Researcher: The target is an S-protein homolog from Liquidambar formosana: MGPWHGYVLFFLLALSLTQSSVTASIFRKKHHVFIENGLDNYTLQAHCKSKDDDLGLHAIPPKGLFQWHFYGNFWLTTLFFCNTWWHSGQRVFDVYDMRNRELCNYCNYADCHWRAANDGVYLYNYENSSYMKMYEWVK

The starting nanobody, numbered sequentially like the target, is: EVQLVESGGGLVQAGESLRLSCAASGSTSGIYVAGWYRQPPGKQREGVAAIVNERLINYAESVKGRFAISKANAKNTVYLQMNSLRPEDTAVYYCKVLVGTPYYWGQGTQVTVSS

Modelled complex:
């Protein structure tokens, strides 16, 4: 009587732990996002987040770089956006979106490298090795 | 109008293989995002595999090394090759695809693996 009741409880606890392990995803391609401050002697403020992660506020000095890496969620739908601002402008935009074919193509399904400039926000296009203006600042 | 046709399910013995197919018809766009999820008896739905434009692939840990997701763009079809099947792989398997703007969902196909 006692040993069998203990086995059932232990089995349920073990099953719960194995179910958690089975549902956990560890399969991950590593991705990077880079936010480069190319402004002429101004600090760039950036607050970046996804559904699950808030990266906090970062003050990026002139010629500075803020970067992070992440692994895609199971369904490969991870999205990060940033609110960026400085003395003369502001822009909120998606810096990585796995569901956005065009953005992923520019980033070669790997890394997105953004550069803030006085006249707008640029993305490095790995296909032609050049920066493209993606956004104007909202002033 | 996009229609999905799922096939390949059935009853097999442990250790055997099955290939599930999910064919999309009626679309002018190719499959960009696709995946398989499953619902085991009495359990919640869980992701099995996902693929984005043949460039990014993800698997559940429980199926890694045994299952392979792929797509054939010429046939507008997504596959799930399931090798070394185990009784715990018994579930209704569903495909999910992004073709153009909306996602489309399969109706499910039963896979049963006996000891």
């Amino acid at each position: 009587m006692g040993p069998w009741h203990g086995y059932v409880l232990f089995f349920l606890l073990a099953l719960s732990l194995t179910q958690s392990s089975v549902t956990a995803s560890i399969f991950r391609k590593k991705h990077h996002v880079f936010i480069e401050n190319g402004l002429d002697n101004y600090t760039l403020q950036a607050h970046c987040k996804s559904k699950d992660d808030d990266l906090g506020l970062h003050a990026i000095p002139p010629k500075g770089l803020f970067q992070w890496h992440f692994y895609g969620n199971f369904w490969l739908t991870t999205l990060f956006f940033c609110n960026t601002w400085w003395h003369s402008g502001q822009r909120v935009f998606d810096v990585y979106d796995m569901r956005n074919r065009e953005l992923c193509n520019y980033c070669n399904y790997a890394d997105c490298h953004w550069r803030a400039a006085n006249d707008g926000v640029y993305l490095y296009n790995y296909e032609n090795s050049s920066y493209m203006k993606m956004y104007e600042w909202v002033k | 109008e996009v229609q999905l046709v799922e096939s390949g399910g059935g009853l097999v013995q442990a250790g055997e293989s099955l290939r599930l197919s999910c064919a999309a018809s009626g679309s002018t766009s190719g499959i960009y995002v696709a995946g398989w999820y499953r619902q085991p008896p009495g359990k919640q739905r869980e992701g099995v595999a996902a693929i984005v434009n043949e460039r990014l692939i993800n698997y559940a840990e429980s199926v890694k090394g045994r299952f392979a997701i792929s797509k054939a763009n010429a046939k507008n079809t997504v596959y799930l090759q399931m090798n070394s099947l185990r009784p715990e792989d018994t579930a209704v398997y569903y495909c999910k695809v992004l073709v153009g703007t909306p996602y489309y969902w399969g109706q499910g196909t039963q896979v049963t693996v006996s000891s």

Modeller: Every structure and outcome here is computed rather than measured.

Researcher: Does the binder gain or lose predicted affinity with arginine 55 to threonine, leucine 56 to glutamine and isoleucine 57 to leucine, all in CDR2?

Modeller: It loses predicted affinity. Arg55 originally hydrogen-bonds to target Asn108, and Leu56 rests against target Lys29, His31, Leu76 and Tyr109. Losing that bond and nonpolar cover may hurt, but the mutant has no reliable pose.

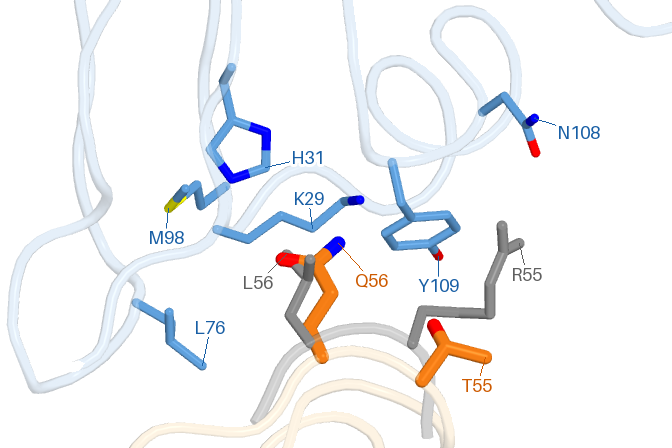
Leucine 56 to glutamine and arginine 55 to threonine, overlaid on the earlier pose (old gray, new orange), near target Asn108 and Tyr109 (blue). In every panel, a dashed line is a polar contact in that particular model; only those that persist from model to model count as bonds in the text.

Researcher: How do tyrosine 32 to isoleucine in CDR1 and tyrosine 59 to tryptophan in CDR2 change modelled affinity?

Modeller: They probably lower it. Tyr32 lies against target Arg99 and Arg101, and Tyr59 against target Phe27. The arginines may prefer an aromatic face, though the new contacts are uncertain.

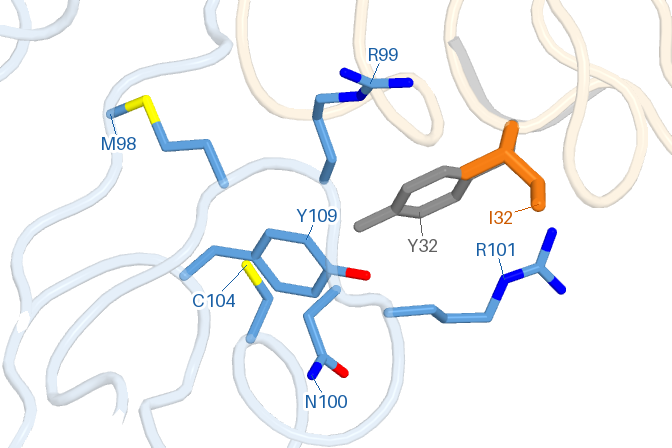
Tyrosine 32 to isoleucine, overlaid on the earlier pose, near target Arg99 and Arg101.

Researcher: Would I regret ordering asparagine 58 to valine, tyrosine 59 to glutamine and, in CDR3, tyrosine 103 to asparagine?

Modeller: Probably; predicted binding worsens, and no convincing pose emerges. Valine's side chain cannot replace Asn58's hydrogen bond to the target's Phe74 backbone, which may contribute.

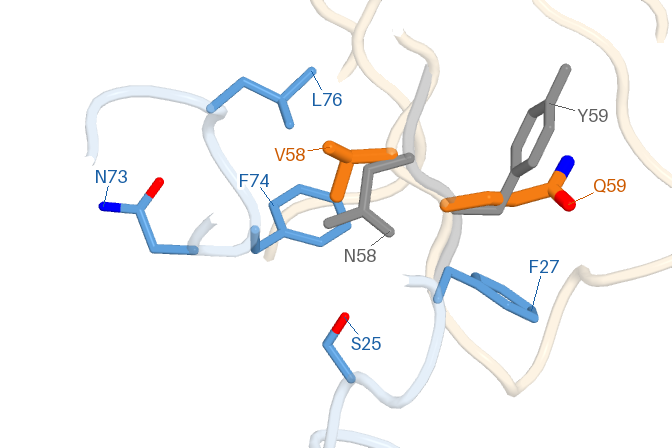
Asparagine 58 to valine and tyrosine 59 to glutamine, overlaid on the earlier pose, near target Phe27 and Phe74.

Researcher: Do tyrosine 32 to glutamate and alanine 50 to tyrosine push expected affinity up or down?

Modeller: Down. Ala50, in CDR2, sits against target Trp75 and Leu76, where tyrosine may not fit. Glutamate could pair with the target's arginines, but no dependable pose supports that.

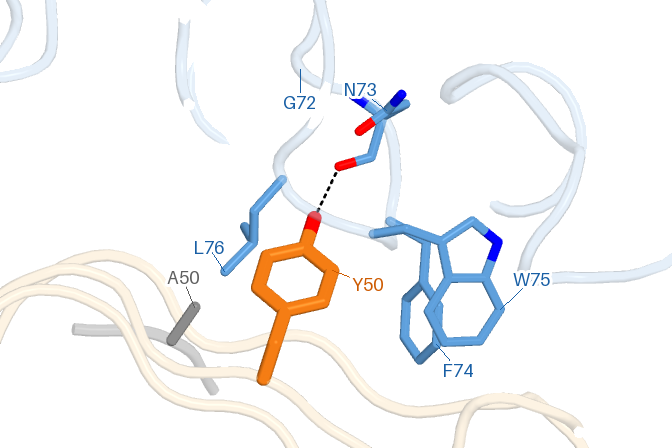
Alanine 50 to tyrosine near target Trp75 and Leu76.

Researcher: Estimate whether tyrosine 32 to tryptophan with valine 33 to isoleucine improves, impairs or maintains binding.

Modeller: Predicted binding improves, making this the incumbent. Trp32 retains target Arg99 and Arg101, reaches Cys104 and Tyr109, and hydrogen-bonds to the Met98 backbone. Its larger ring plausibly spans more surface. Ile33 meets target Arg99, whereas valine had no stable partner. Binder Gly30 and Asn58 also gain hydrogen bonds, to target Arg101 and Asn73 respectively.

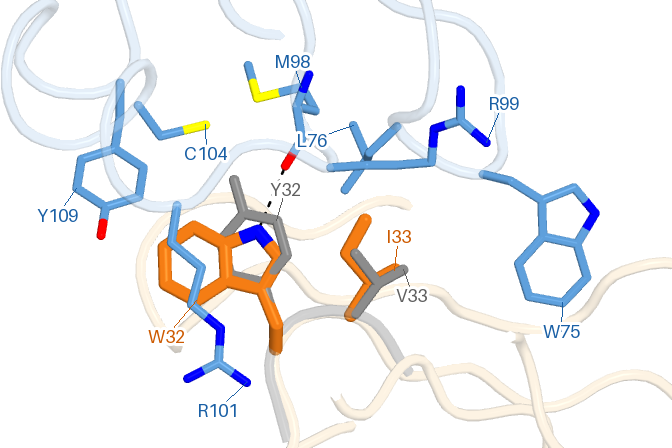
Tyrosine 32 to tryptophan and valine 33 to isoleucine near target Met98 and Arg99, with the old binder overlaid on the new pose.

Researcher: Is computed binding lower or higher after glycine 30 to glutamate, tryptophan 32 to leucine and threonine 101 to aspartate?

Modeller: Much lower, with no trustworthy pose. Leucine lacks the broad ring and hydrogen-bond donor of Trp32, a plausible cause. Binder Thr101, in CDR3, had no lasting contact to lose.

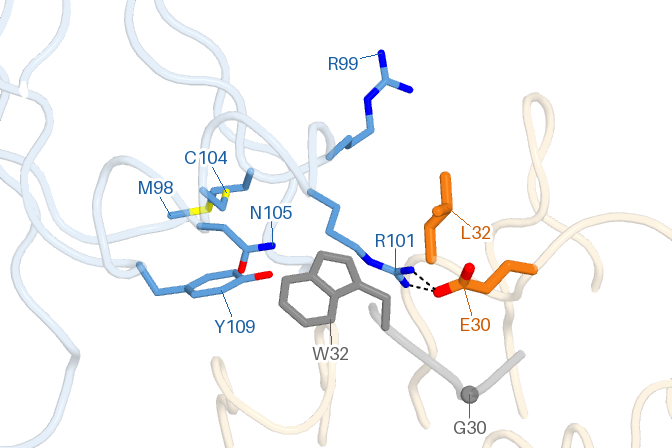
Tryptophan 32 to leucine and glycine 30 to glutamate near target Met98 and Arg101.

Researcher: Does arginine 55 to tryptophan with tyrosine 59 to leucine gain or lose affinity?

Modeller: It is predicted to lose a great deal. Tyr59 only grazes target Phe74 in the incumbent, so I suspect the loss of Arg55's bond to target Asn108, although the mutant cannot be placed reliably.

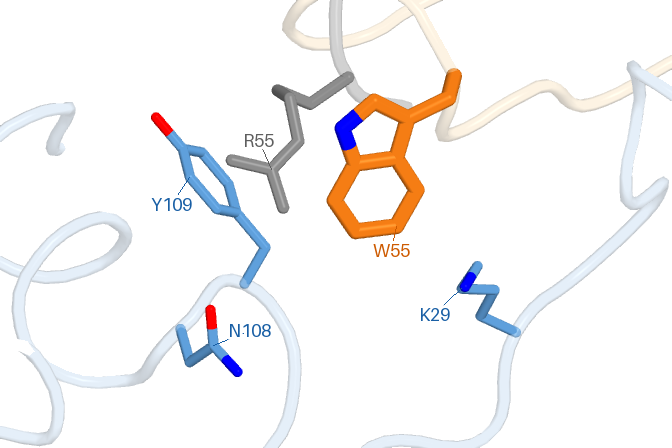
Arginine 55 to tryptophan near target Asn108 and Tyr109.

Researcher: How do isoleucine 33 to glutamate, leucine 56 to phenylalanine and asparagine 58 to serine change affinity?

Modeller: They sharply lower predicted affinity, leaving the pose unresolved. Serine may be too short for Asn58's bonds to the target backbone at Asn73 and Phe74, while phenylalanine may crowd target His31 and Tyr109.

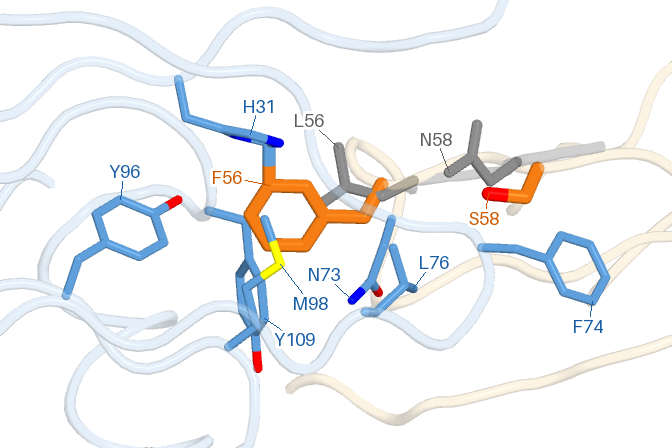
Leucine 56 to phenylalanine and asparagine 58 to serine near target His31, Asn73 and Phe74.

Researcher: Would I regret isoleucine 31 to glutamate, alanine 50 to lysine and arginine 55 to lysine?

Modeller: Probably; modelled binding gets far worse. Ile31 has no regular partner, but Ala50 touches target Trp75, where lysine could bury a charge. Without a credible pose, that remains conjecture.

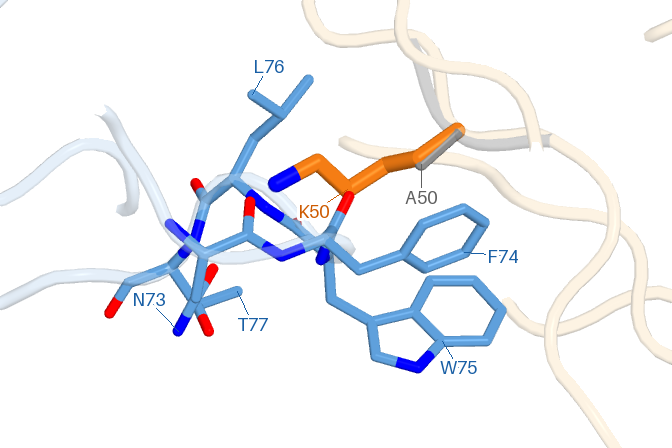
Alanine 50 to lysine, overlaid on the earlier pose, near target Trp75 and Leu76.

Researcher: Do isoleucine 33 to glutamate, asparagine 53 to methionine and tyrosine 59 to methionine push predicted affinity up or down?

Modeller: Far down, with no settled pose. Methionine cannot reproduce Asn53's hydrogen bond to target Tyr109. Ile33 may suit target Arg99 through nonpolar packing, which an opposite charge need not replace.

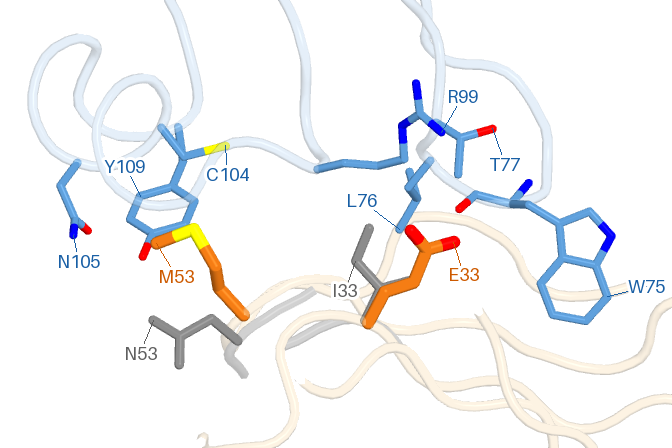
Asparagine 53 to methionine and isoleucine 33 to glutamate, overlaid on the earlier pose, near target Arg99 and Tyr109.

Researcher: Estimate the effect of glycine 30 to aspartate, valine 52 to leucine and valine 99 to isoleucine.

Modeller: Predicted binding improves greatly, and all three swaps enter the incumbent. Val52 touched only target Leu76; the longer leucine also reaches Met98 and Tyr109, plausibly filling a hydrophobic gap. Asp30 merely brushes target Arg101, losing glycine's backbone bond, and binder position 99 still lacks a stable contact. Leucine is the likeliest contributor, but isn't isolated.

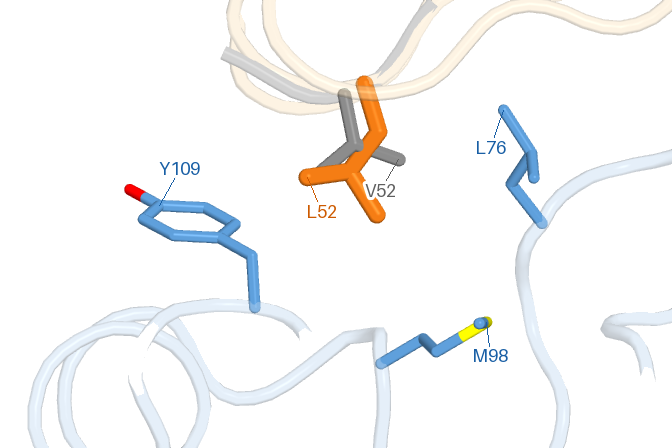
Valine 52 to leucine near target Leu76, Met98 and Tyr109.

Researcher: Is expected binding lower or higher after aspartate 30 to glutamate, tryptophan 32 to leucine and tyrosine 103 to phenylalanine?

Modeller: Much lower. Glu30 gains a salt bridge to target Arg101 and Phe103 meets target Thr77, but Leu32 only skims target Arg99. The gains apparently cannot offset losing tryptophan's packing and hydrogen bond.

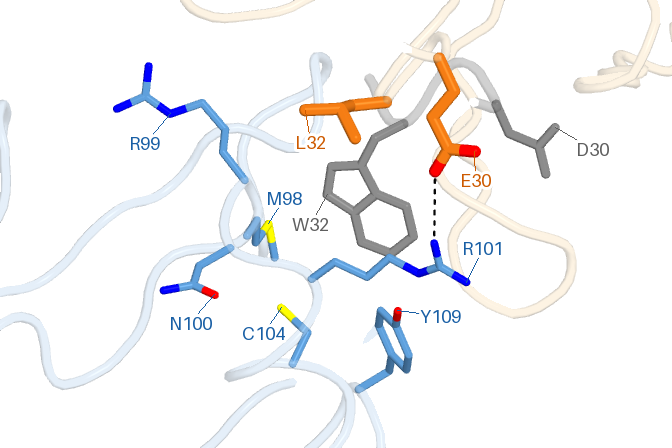
Tryptophan 32 to leucine and aspartate 30 to glutamate near target Arg99 and Arg101.

Researcher: Does reverting tryptophan 32 to tyrosine, isoleucine 33 to valine and leucine 52 to valine gain or lose affinity?

Modeller: It loses heavily in the prediction. Tyr32 still lies along the target's arginines but lacks the Met98 backbone bond. Val33 leaves target Arg99, and Val52 keeps only target Leu76. Together, the larger side chains seem to fill this surface better.

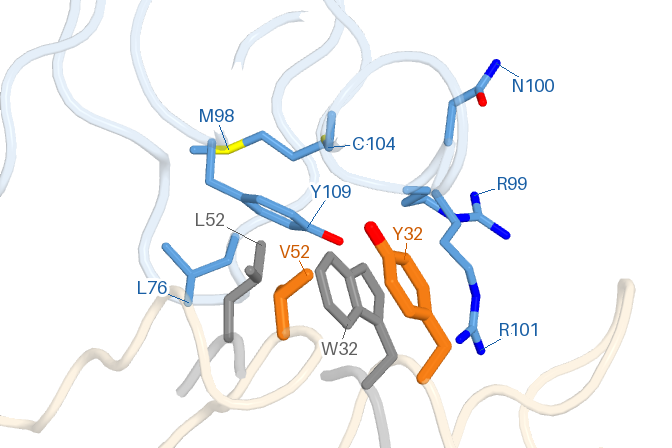
Tryptophan 32 to tyrosine and leucine 52 to valine near target Leu76, Met98 and Tyr109.

Researcher: How do aspartate 30 to tryptophan and tyrosine 103 to lysine change computed affinity?

Modeller: They probably lower it. Trp30, like aspartate, hardly engages target Arg101. Lys103 loses tyrosine's faint contact with target Thr77 and Arg99, and that arginine may repel it.

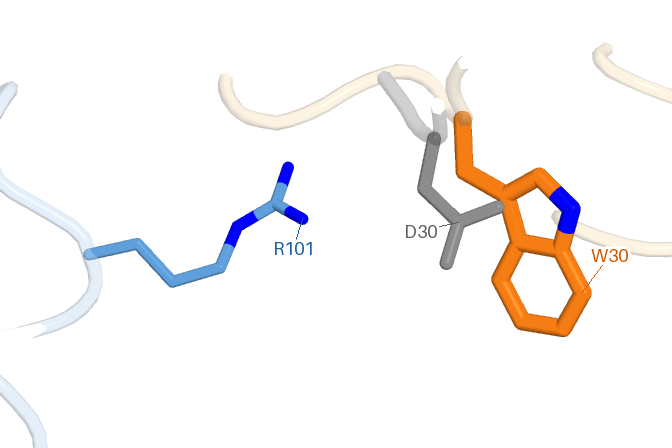
Aspartate 30 to tryptophan near target Arg101.

Researcher: Would I regret glycine 35 to alanine, arginine 55 to serine and isoleucine 57 to leucine?

Modeller: Probably; predicted binding weakens. The short Ser55 gives up arginine's packing against target Tyr109, while binder positions 35 and 57 stay marginal. Leu52 also loses target Leu76 and Met98, so the damage may spread along CDR2.

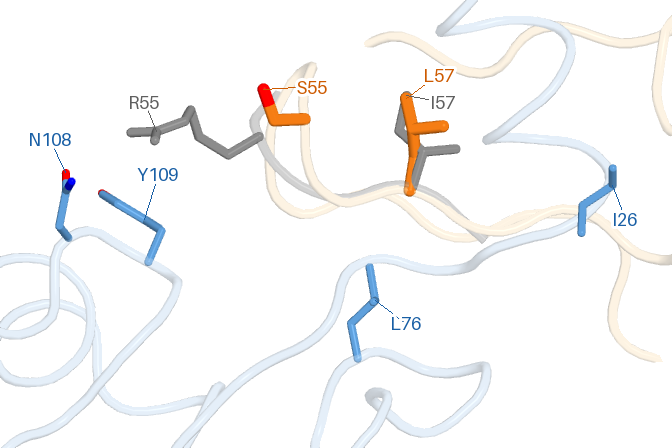
Isoleucine 57 to leucine and arginine 55 to serine near target Leu76 and Tyr109.

Researcher: Do serine 29 to glycine, alanine 34 to serine and tyrosine 103 to aspartate push modelled affinity up or down?

Modeller: Up, and this becomes the incumbent. Asp103 turns a glancing contact with target Arg99 into a salt bridge. Charge pairing is the likely explanation, though the two CDR1 swaps, without steady contacts before or after, could act indirectly.

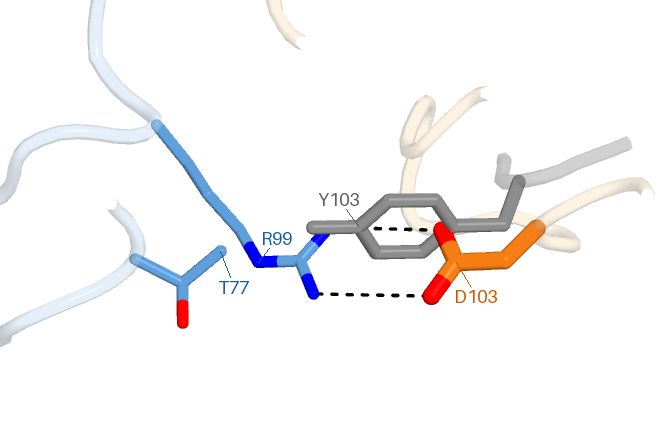
Tyrosine 103 to aspartate near target Thr77 and Arg99.

Researcher: Is predicted binding lower or higher after isoleucine 33 to leucine and asparagine 53 to arginine?

Modeller: Much lower. Residue 33 shifts from target Arg99 to Leu76, and Arg53 loses asparagine's hydrogen bond to target Tyr109. Either the altered branching or arginine's length could be responsible.

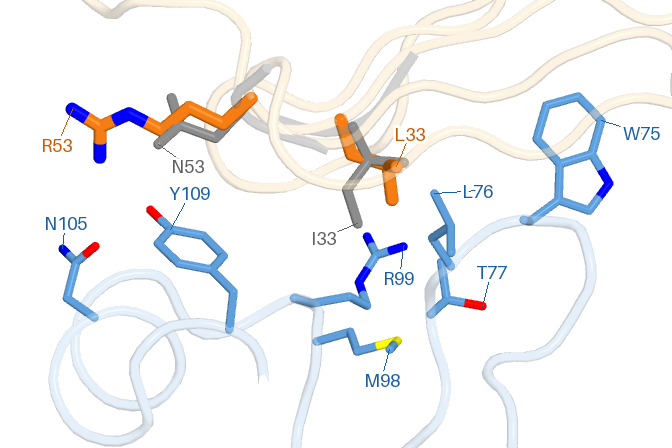
Isoleucine 33 to leucine and asparagine 53 to arginine near target Leu76, Arg99 and Tyr109.

Researcher: Which design is best overall?

Modeller: The incumbent carrying Gly29, Asp30, Trp32, Ile33, Ser34, Leu52, Ile99 and Asp103, which has a confidently modelled interface and far better predicted binding than the start: EVQLVESGGGLVQAGESLRLSCAASGSTGDIWISGWYRQPPGKQREGVAAILNERLINYAESVKGRFAISKANAKNTVYLQMNSLRPEDTAVYYCKVLIGTPDYWGQGTQVTVSS

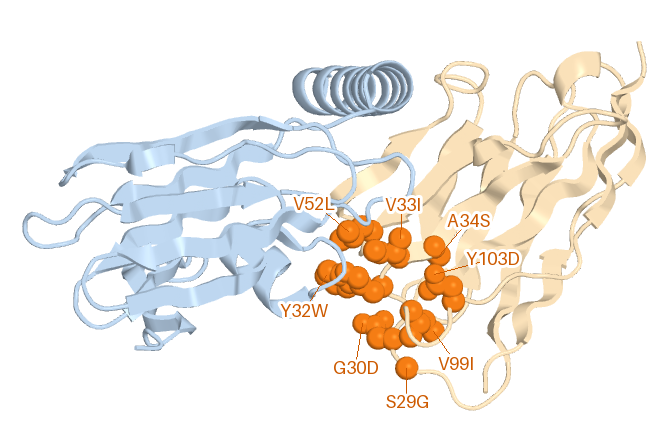
The final complex, with the target pale blue, the binder pale orange and the changed side chains as orange spheres.

Researcher: What does this target want from a binder?

Modeller: The predictions favor a hydrophobic center: tryptophan at 32, bonding to the target's Met98 backbone; isoleucine at 33, against target Arg99; and leucines at 52 and 56, covering target Leu76 and Tyr109. Binder Tyr37, Lys96, Leu98 and a small Ala50 surround target Trp75.

Around that, they favor Asn53, Arg55 and Asn58, hydrogen-bonding respectively to target Tyr109, Asn108 and the backbone of Asn73 and Phe74. Aspartates at binder positions 30 and 103 pair with target Arg101 and Arg99.

They disfavor shrinking binder residue 32, bulk at 50, positive charge at 103 and replacing those hydrogen-bonding residues. Because the swaps come in groups, each individual preference remains an inference.